A leucine on a helix near the C-terminus of the target, a DUF3145 family protein from Rothia, lay at the centre of the binding site, ringed by side chains from a nanobody. The structures and effects described here were predicted by a structural model and, though plausible, remain unverified.

Target sequence: MNTTSGIIFVHCVSAALKPHVQWTCESALEEKLNIRWKPQPTREGTWCANIPWKGPAGTSTKVSSALYKLQNLWFEVTEHGTASTDSSRLMHTPSLGLFHIHTDRAGNFVLTEEHIKRAYEVAGNNPERLYQQFSLALGEAWDAELEPLRAAHDLSSVTVIPHFR

Starting nanobody: QVQLVETGGGLVQPGGSLRLSCTASGFTSSYYSDNWVRQAPGKGLEWLSRIRNDGSDPKYADSVKGRFTISRDNAKNTLYLQMNSLQPDDTAVYFCARIERRGSRSLPSSISWGQGTQVTVSS

With each chain numbered sequentially, not by an antibody scheme, that leucine was Leu155, and the binder's Asn35, Val37, Trp47, Ile99, Ile111 and Trp113 surrounded it. The binder's CDR3 loop reached across to the target's Phe9 and Arg89. Each step edited the template, the best design up to that point.

## Step 1: Arg52 and Ser106

One would expect the variant changing arginine 52 to isoleucine and serine 106 to asparagine to bind about as tightly as the template, which was retained. In CDR2, position 52 lost a faint contact with the target's Ala144. In CDR3, position 106 left the target's Asn108 for Phe9 and Arg89, hydrogen-bonding to the latter, while the binder's Arg105 lost its backbone bond to that arginine. Gains and losses may have cancelled.

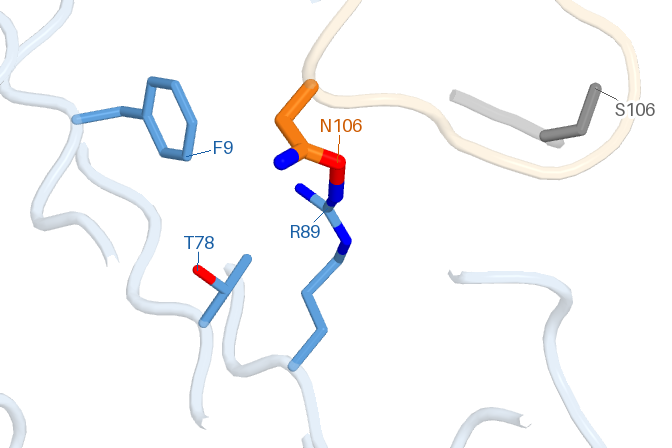
Serine 106 (gray) to asparagine (orange), with the target's Phe9, Thr78 and Arg89 in blue. Dashes in these pictures mark polar contacts in a single prediction; a bond that most other predictions lack is treated as absent in the text.

## Step 2: Ile111

Once isoleucine 111 was changed to methionine, the predicted interaction was undermined, and the edit was dropped. This CDR3 isoleucine had rested against the target's Leu155, whereas the variant could not be placed reliably. A flexible, unbranched chain perhaps fitted the leucine less well.

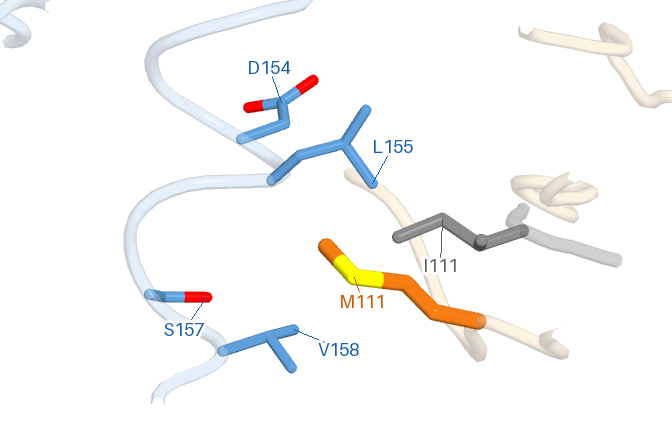
Isoleucine 111 to methionine, with the target's Asp154, Leu155 and Val158.

## Step 3: Arg52 and Arg105

For arginine 52 to tyrosine with arginine 105 to lysine, we would expect weaker binding than the template's. Neither was kept. In CDR3, Arg105 had made a salt bridge to the target's Glu140 and a hydrogen bond to the Leu138 backbone, while Arg52 only grazed Ala144. The variant's position was uncertain, and neither edit could be blamed alone.

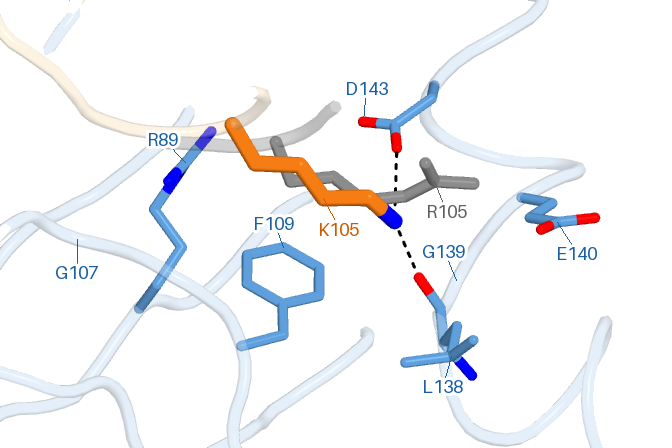
Arginine 105 to lysine, with the target's Phe109, Leu138, Glu140 and Asp143.

## Step 4: Ile111

With isoleucine 111 changed to leucine, predicted affinity fell, so the template stood. No dependable model emerged to show what replaced the contact with the target's Leu155. Since leucine matches isoleucine in size and hydrophobicity, the location of the branch probably mattered.

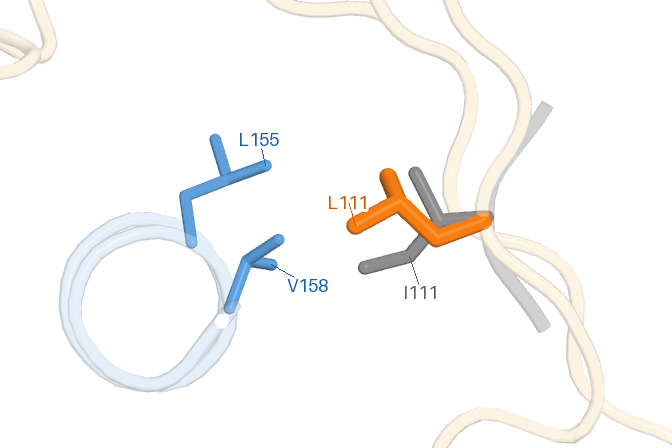
Isoleucine 111 to leucine, with the target's Leu155 and Val158.

## Step 5: Ser104

The serine 104 to arginine variant was predicted to bind about the same, and was set aside. The CDR3 serine had brushed the target's Asp143, and the much longer arginine merely brushed Ala106 and Asn108, finding no partner for its charge.

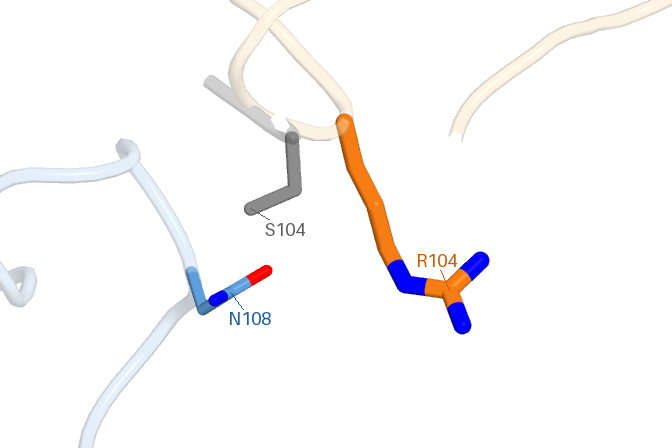
Serine 104 to arginine, with the target's Asn108.

## Step 6: Arg105

One would expect the arginine 105 to alanine variant to bind more tightly than the template, which it replaced. Alanine surrendered the hydrogen bonds, the salt bridge to the target's Glu140 and the packing against Phe109, Leu138 and Asp143, and only skimmed Arg89 and Gly107. The contacts did not explain the gain. Possibly, immobilising and desolvating the arginine had cost more than it returned.

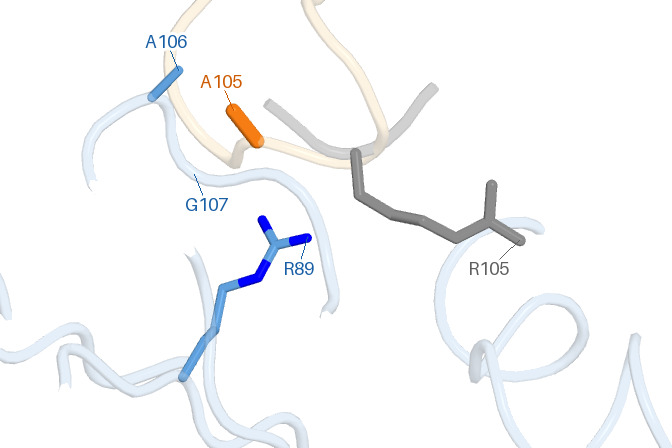
Arginine 105 to alanine, with the target's Arg89, Ala106 and Gly107.

## Step 7: Arg50

Once arginine 50 was changed to lysine, the modelled interaction was severely undermined, and the edit was rejected. The CDR2 arginine had lain against the target's Pro148, but the variant found no trustworthy binding position. Positive charge was conserved, which suggested that the broad, flat guanidinium group was the useful feature.

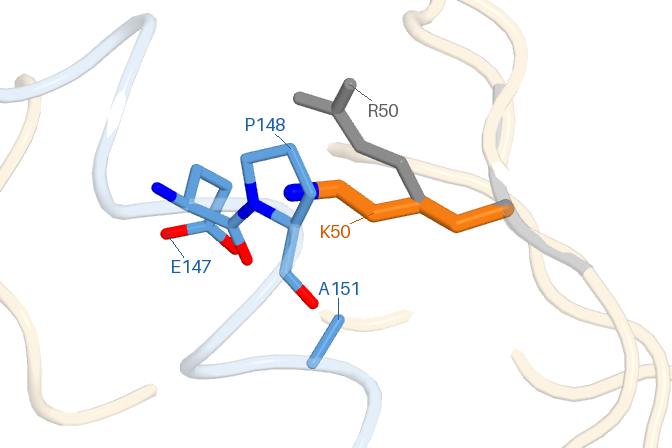
Arginine 50 to lysine, laid onto the template's pose, with the target's Glu147, Pro148 and Ala151.

## Step 8: Ser29 and Ala105

For serine 29 to phenylalanine with alanine 105 to tyrosine, we would expect stronger binding than the template's. Both were carried forward. Tyr105 leaned on the target's Arg89, which alanine had scarcely reached, and aromatic rings generally pair well with arginine. Position 29, in CDR1, had no lasting contact before or after. The binder's Leu45 and Phe95 also shifted from the target's Ile161 to Val160. Neither edit's share of the gain was isolated.

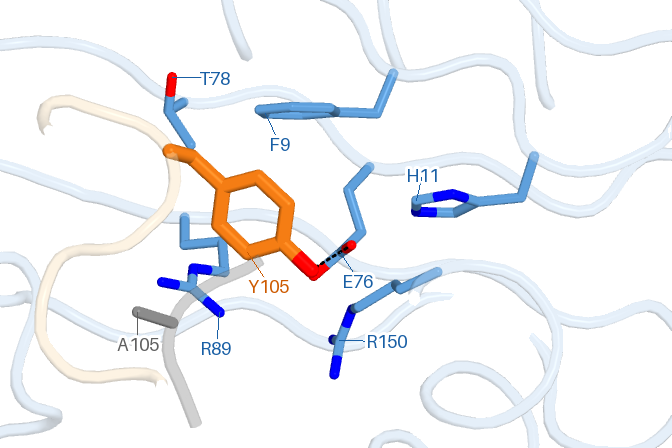
Alanine 105 to tyrosine, with the target's Phe9, Glu76, Thr78 and Arg89.

## Step 9: Asp57 and Gly103

With aspartate 57 and glycine 103 both changed to asparagine, computed affinity fell sharply, and the pair was discarded. Yet Asn57, in CDR2, turned a faint contact with the target's Ala144 into packing and a hydrogen bond to its backbone. Position 103 stayed loosely beside the target's Ala106 and Gly107. These contacts left the loss unexplained, though CDR3 may have needed glycine's flexibility.

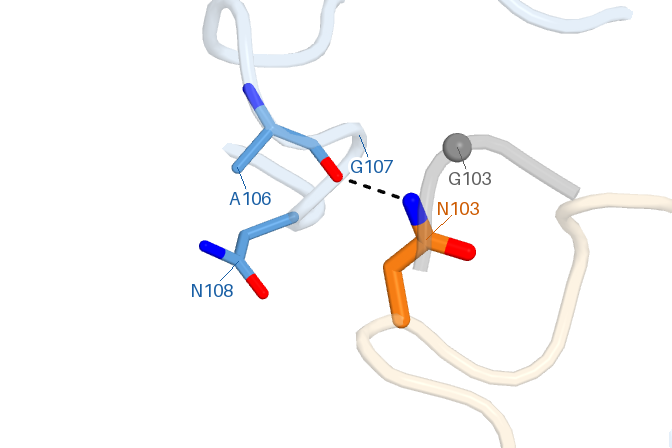
Glycine 103 to asparagine, with the target's Ala106, Gly107 and Asn108.

## Step 10: Ser30

The serine 30 to glycine variant was predicted to bind far worse, and was not kept. Neither residue held a contact with the target, so any effect was presumably indirect, perhaps through a looser CDR1. Elsewhere, the binder's Arg50 lost its packing against the target's Glu147.

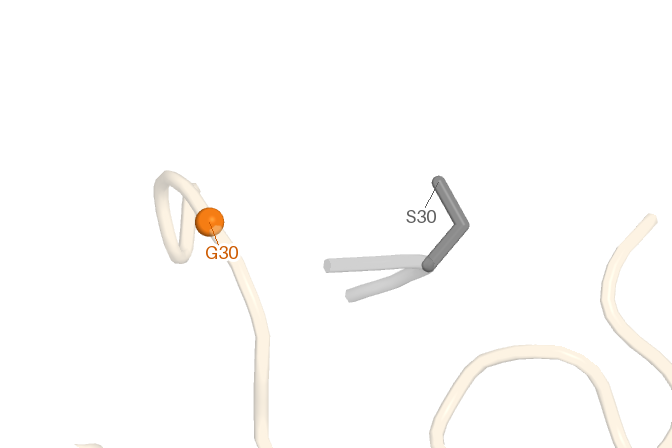
Serine 30 to glycine, with no target residue near enough to draw.

## Step 11: Arg50

One would expect the arginine 50 to tyrosine variant to bind more tightly, and it became the template. Tyrosine covered the target's Glu147 and Pro148 as arginine had, although the binder's Tyr105 came away from Arg89. Together with the lysine result, this implied that a flat face mattered more than charge here, as aromatic rings stack well on proline.

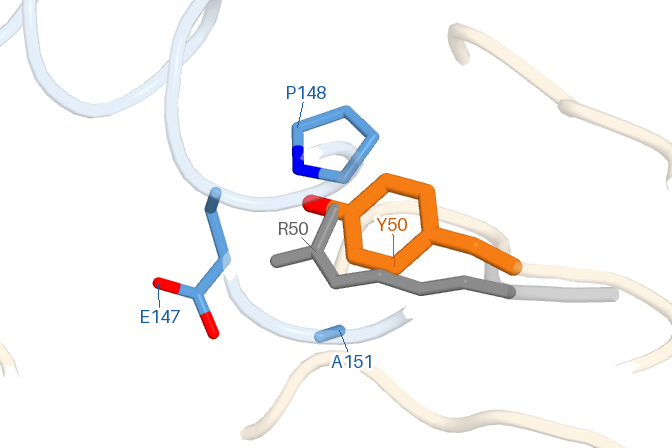
Arginine 50 to tyrosine, with the target's Glu147, Pro148 and Ala151.

## Step 12: Ser104

Once serine 104 was changed to proline, the predicted interaction was essentially preserved, and the template stayed. Both residues made only glancing contact with the target's Arg89 and Gly107. The loop apparently tolerated a stiffer backbone here without profiting from it.

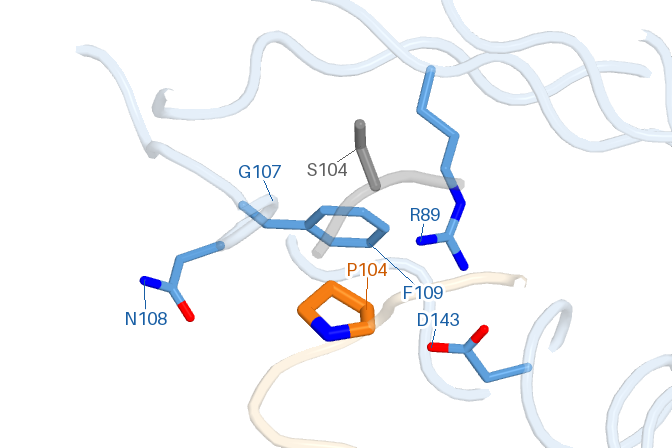
Serine 104 to proline, with the target's Arg89, Gly107 and Asn108.

## Step 13: Ser106

For serine 106 to methionine, we would expect binding on par with the template's, and serine was retained. It had touched the target's Phe9 and hydrogen-bonded to Glu76 and Arg89. Methionine lay against all of these and Arg150, so wider packing may have offset the lost hydrogen bonds.

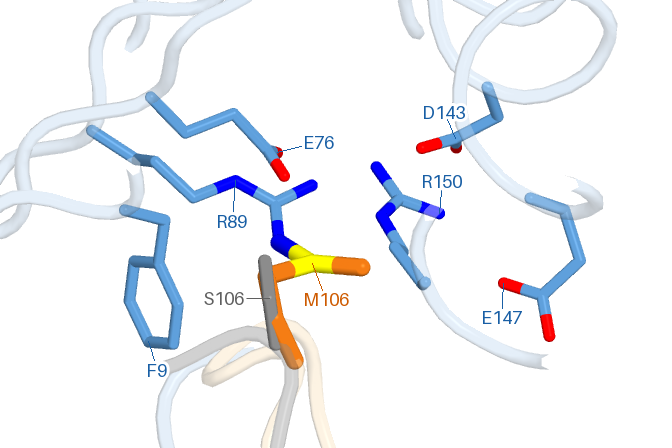
Serine 106 to methionine, with the target's Phe9, Glu76, Arg89 and Arg150.

## Step 14: Ile99

With isoleucine 99 changed to valine, modelled affinity held steady, and the edit was not adopted. The shorter CDR3 side chain lost the target's Ala151 but still reached Leu155, suggesting that the alanine contact was dispensable.

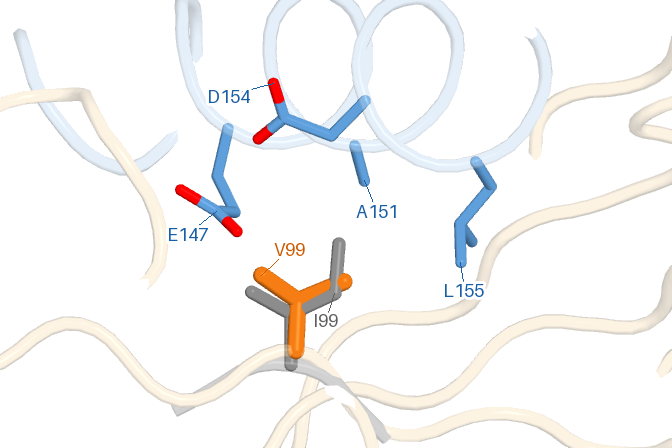
Isoleucine 99 to valine, with the target's Ala151 and Leu155.

## Step 15: Ser106 and Pro108

The variant changing serine 106 to valine and proline 108 to arginine was predicted to bind about the same, leaving the template in place. Valine kept the target's Phe9 but lost serine's hydrogen bonds. Proline had rested on the target's Asp154, whereas arginine found no stable partner despite its complementary charge. The contacts did not show why these losses were tolerated.

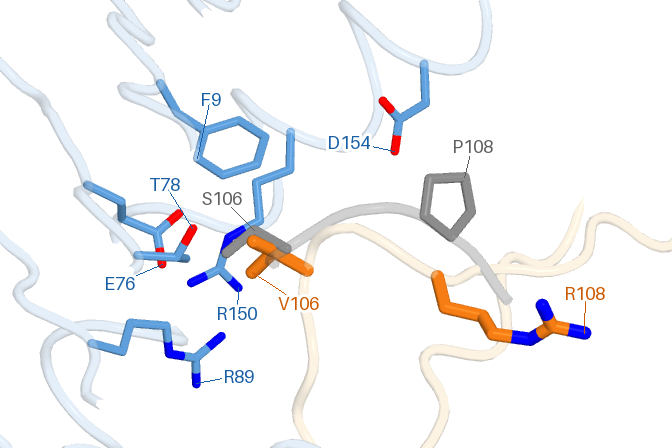
Serine 106 to valine and proline 108 to arginine, with the target's Phe9, Glu76, Arg89 and Asp154.

## Step 16: Tyr105

One would expect the tyrosine 105 to glycine variant to bind about as tightly as the template, which was kept. In that template the ring lay against the target's Thr78 and His80, with a hydrogen bond to the histidine. Glycine instead bonded to Arg89 through its backbone, which perhaps compensated.

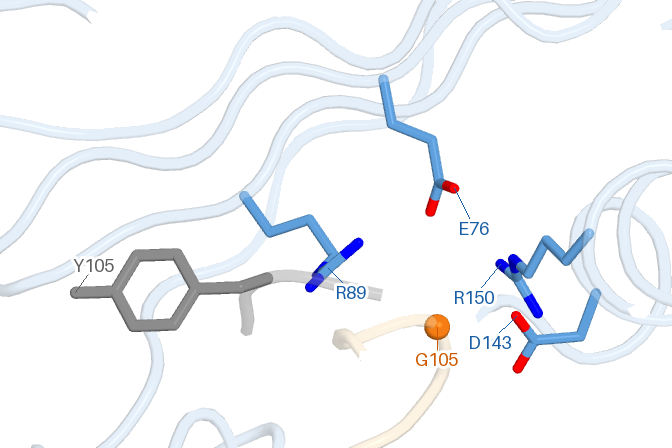
Tyrosine 105 to glycine, with the target's Glu76, Arg89, Asp143 and Arg150.

## Step 17: Ser104

Once serine 104 was changed to asparagine, the computed interaction remained much as before, and serine stayed. Asparagine likewise only grazed the target's Arg89 and Ala106, consistent with a position on the rim of the interface.

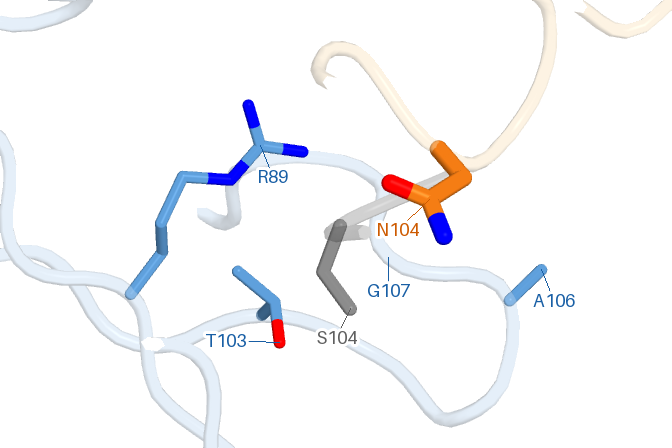
Serine 104 to asparagine, with the target's Arg89, Ala106 and Gly107.

## Step 18: Arg52

For arginine 52 to tryptophan, we would expect weaker binding than the template's, and the edit was dropped. Arginine by now sat against the target's Ala144, whereas tryptophan only skimmed Glu147. The binder's Pro108 also lost the target's Asp154. The rigid indole may have been too bulky to settle against the helix.

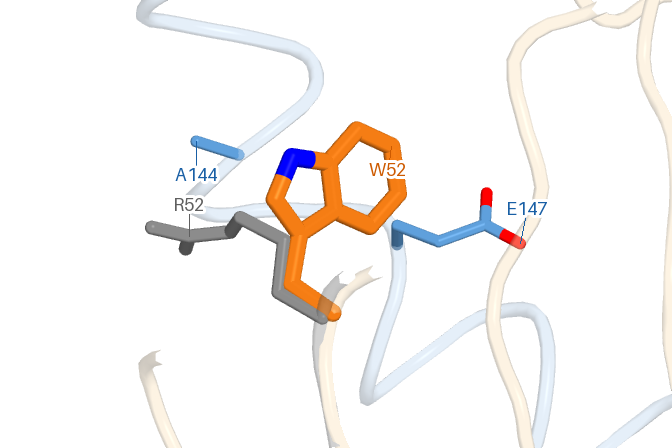
Arginine 52 to tryptophan, with the target's Ala144 and Glu147.

## The resulting design

The best design was the template from step 11, predicted to bind far better than the start. Its net edits were serine 29 to phenylalanine, arginine 50 to tyrosine and arginine 105 to tyrosine.

Final sequence: QVQLVETGGGLVQPGGSLRLSCTASGFTFSYYSDNWVRQAPGKGLEWLSYIRNDGSDPKYADSVKGRFTISRDNAKNTLYLQMNSLQPDDTAVYFCARIERRGSYSLPSSISWGQGTQVTVSS

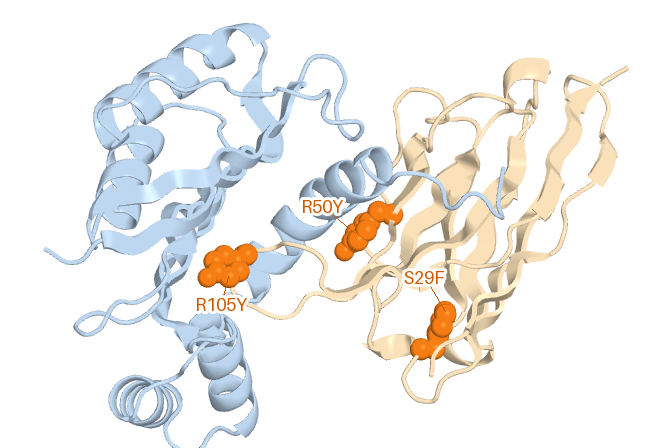
The whole final complex, with the target pale blue, the binder pale orange and the side chains that differ from the start as orange spheres.

## What the target wanted

The predictions favored a hydrophobic cradle for the target's Leu155, with isoleucine rather than leucine or methionine at binder position 111, and isoleucine or valine at 99. The framework's Val37, Trp47 and Trp113 lined this cradle, and Leu45 met the target's Val158 and Val160, though none of these was varied. Against the target's Glu147 and Pro148, they favored a flat side chain at binder position 50, with tyrosine ahead of arginine and lysine far behind.

In CDR3, the unedited Arg101 formed salt bridges with the target's Glu147 and Asp154, and Leu107 covered the target's Ile7 and Phe9. Binder positions 104 and 106 accepted varied chemistry. At 105, alanine outdid the well-connected arginine, and tyrosine and glycine later proved comparable.

Besides Arg105, the predictions disfavored tryptophan at binder position 52, glycine at 30 and the paired asparagines at 57 and 103. On this surface, shape appeared a better guide than conserved charge or added hydrogen bonds.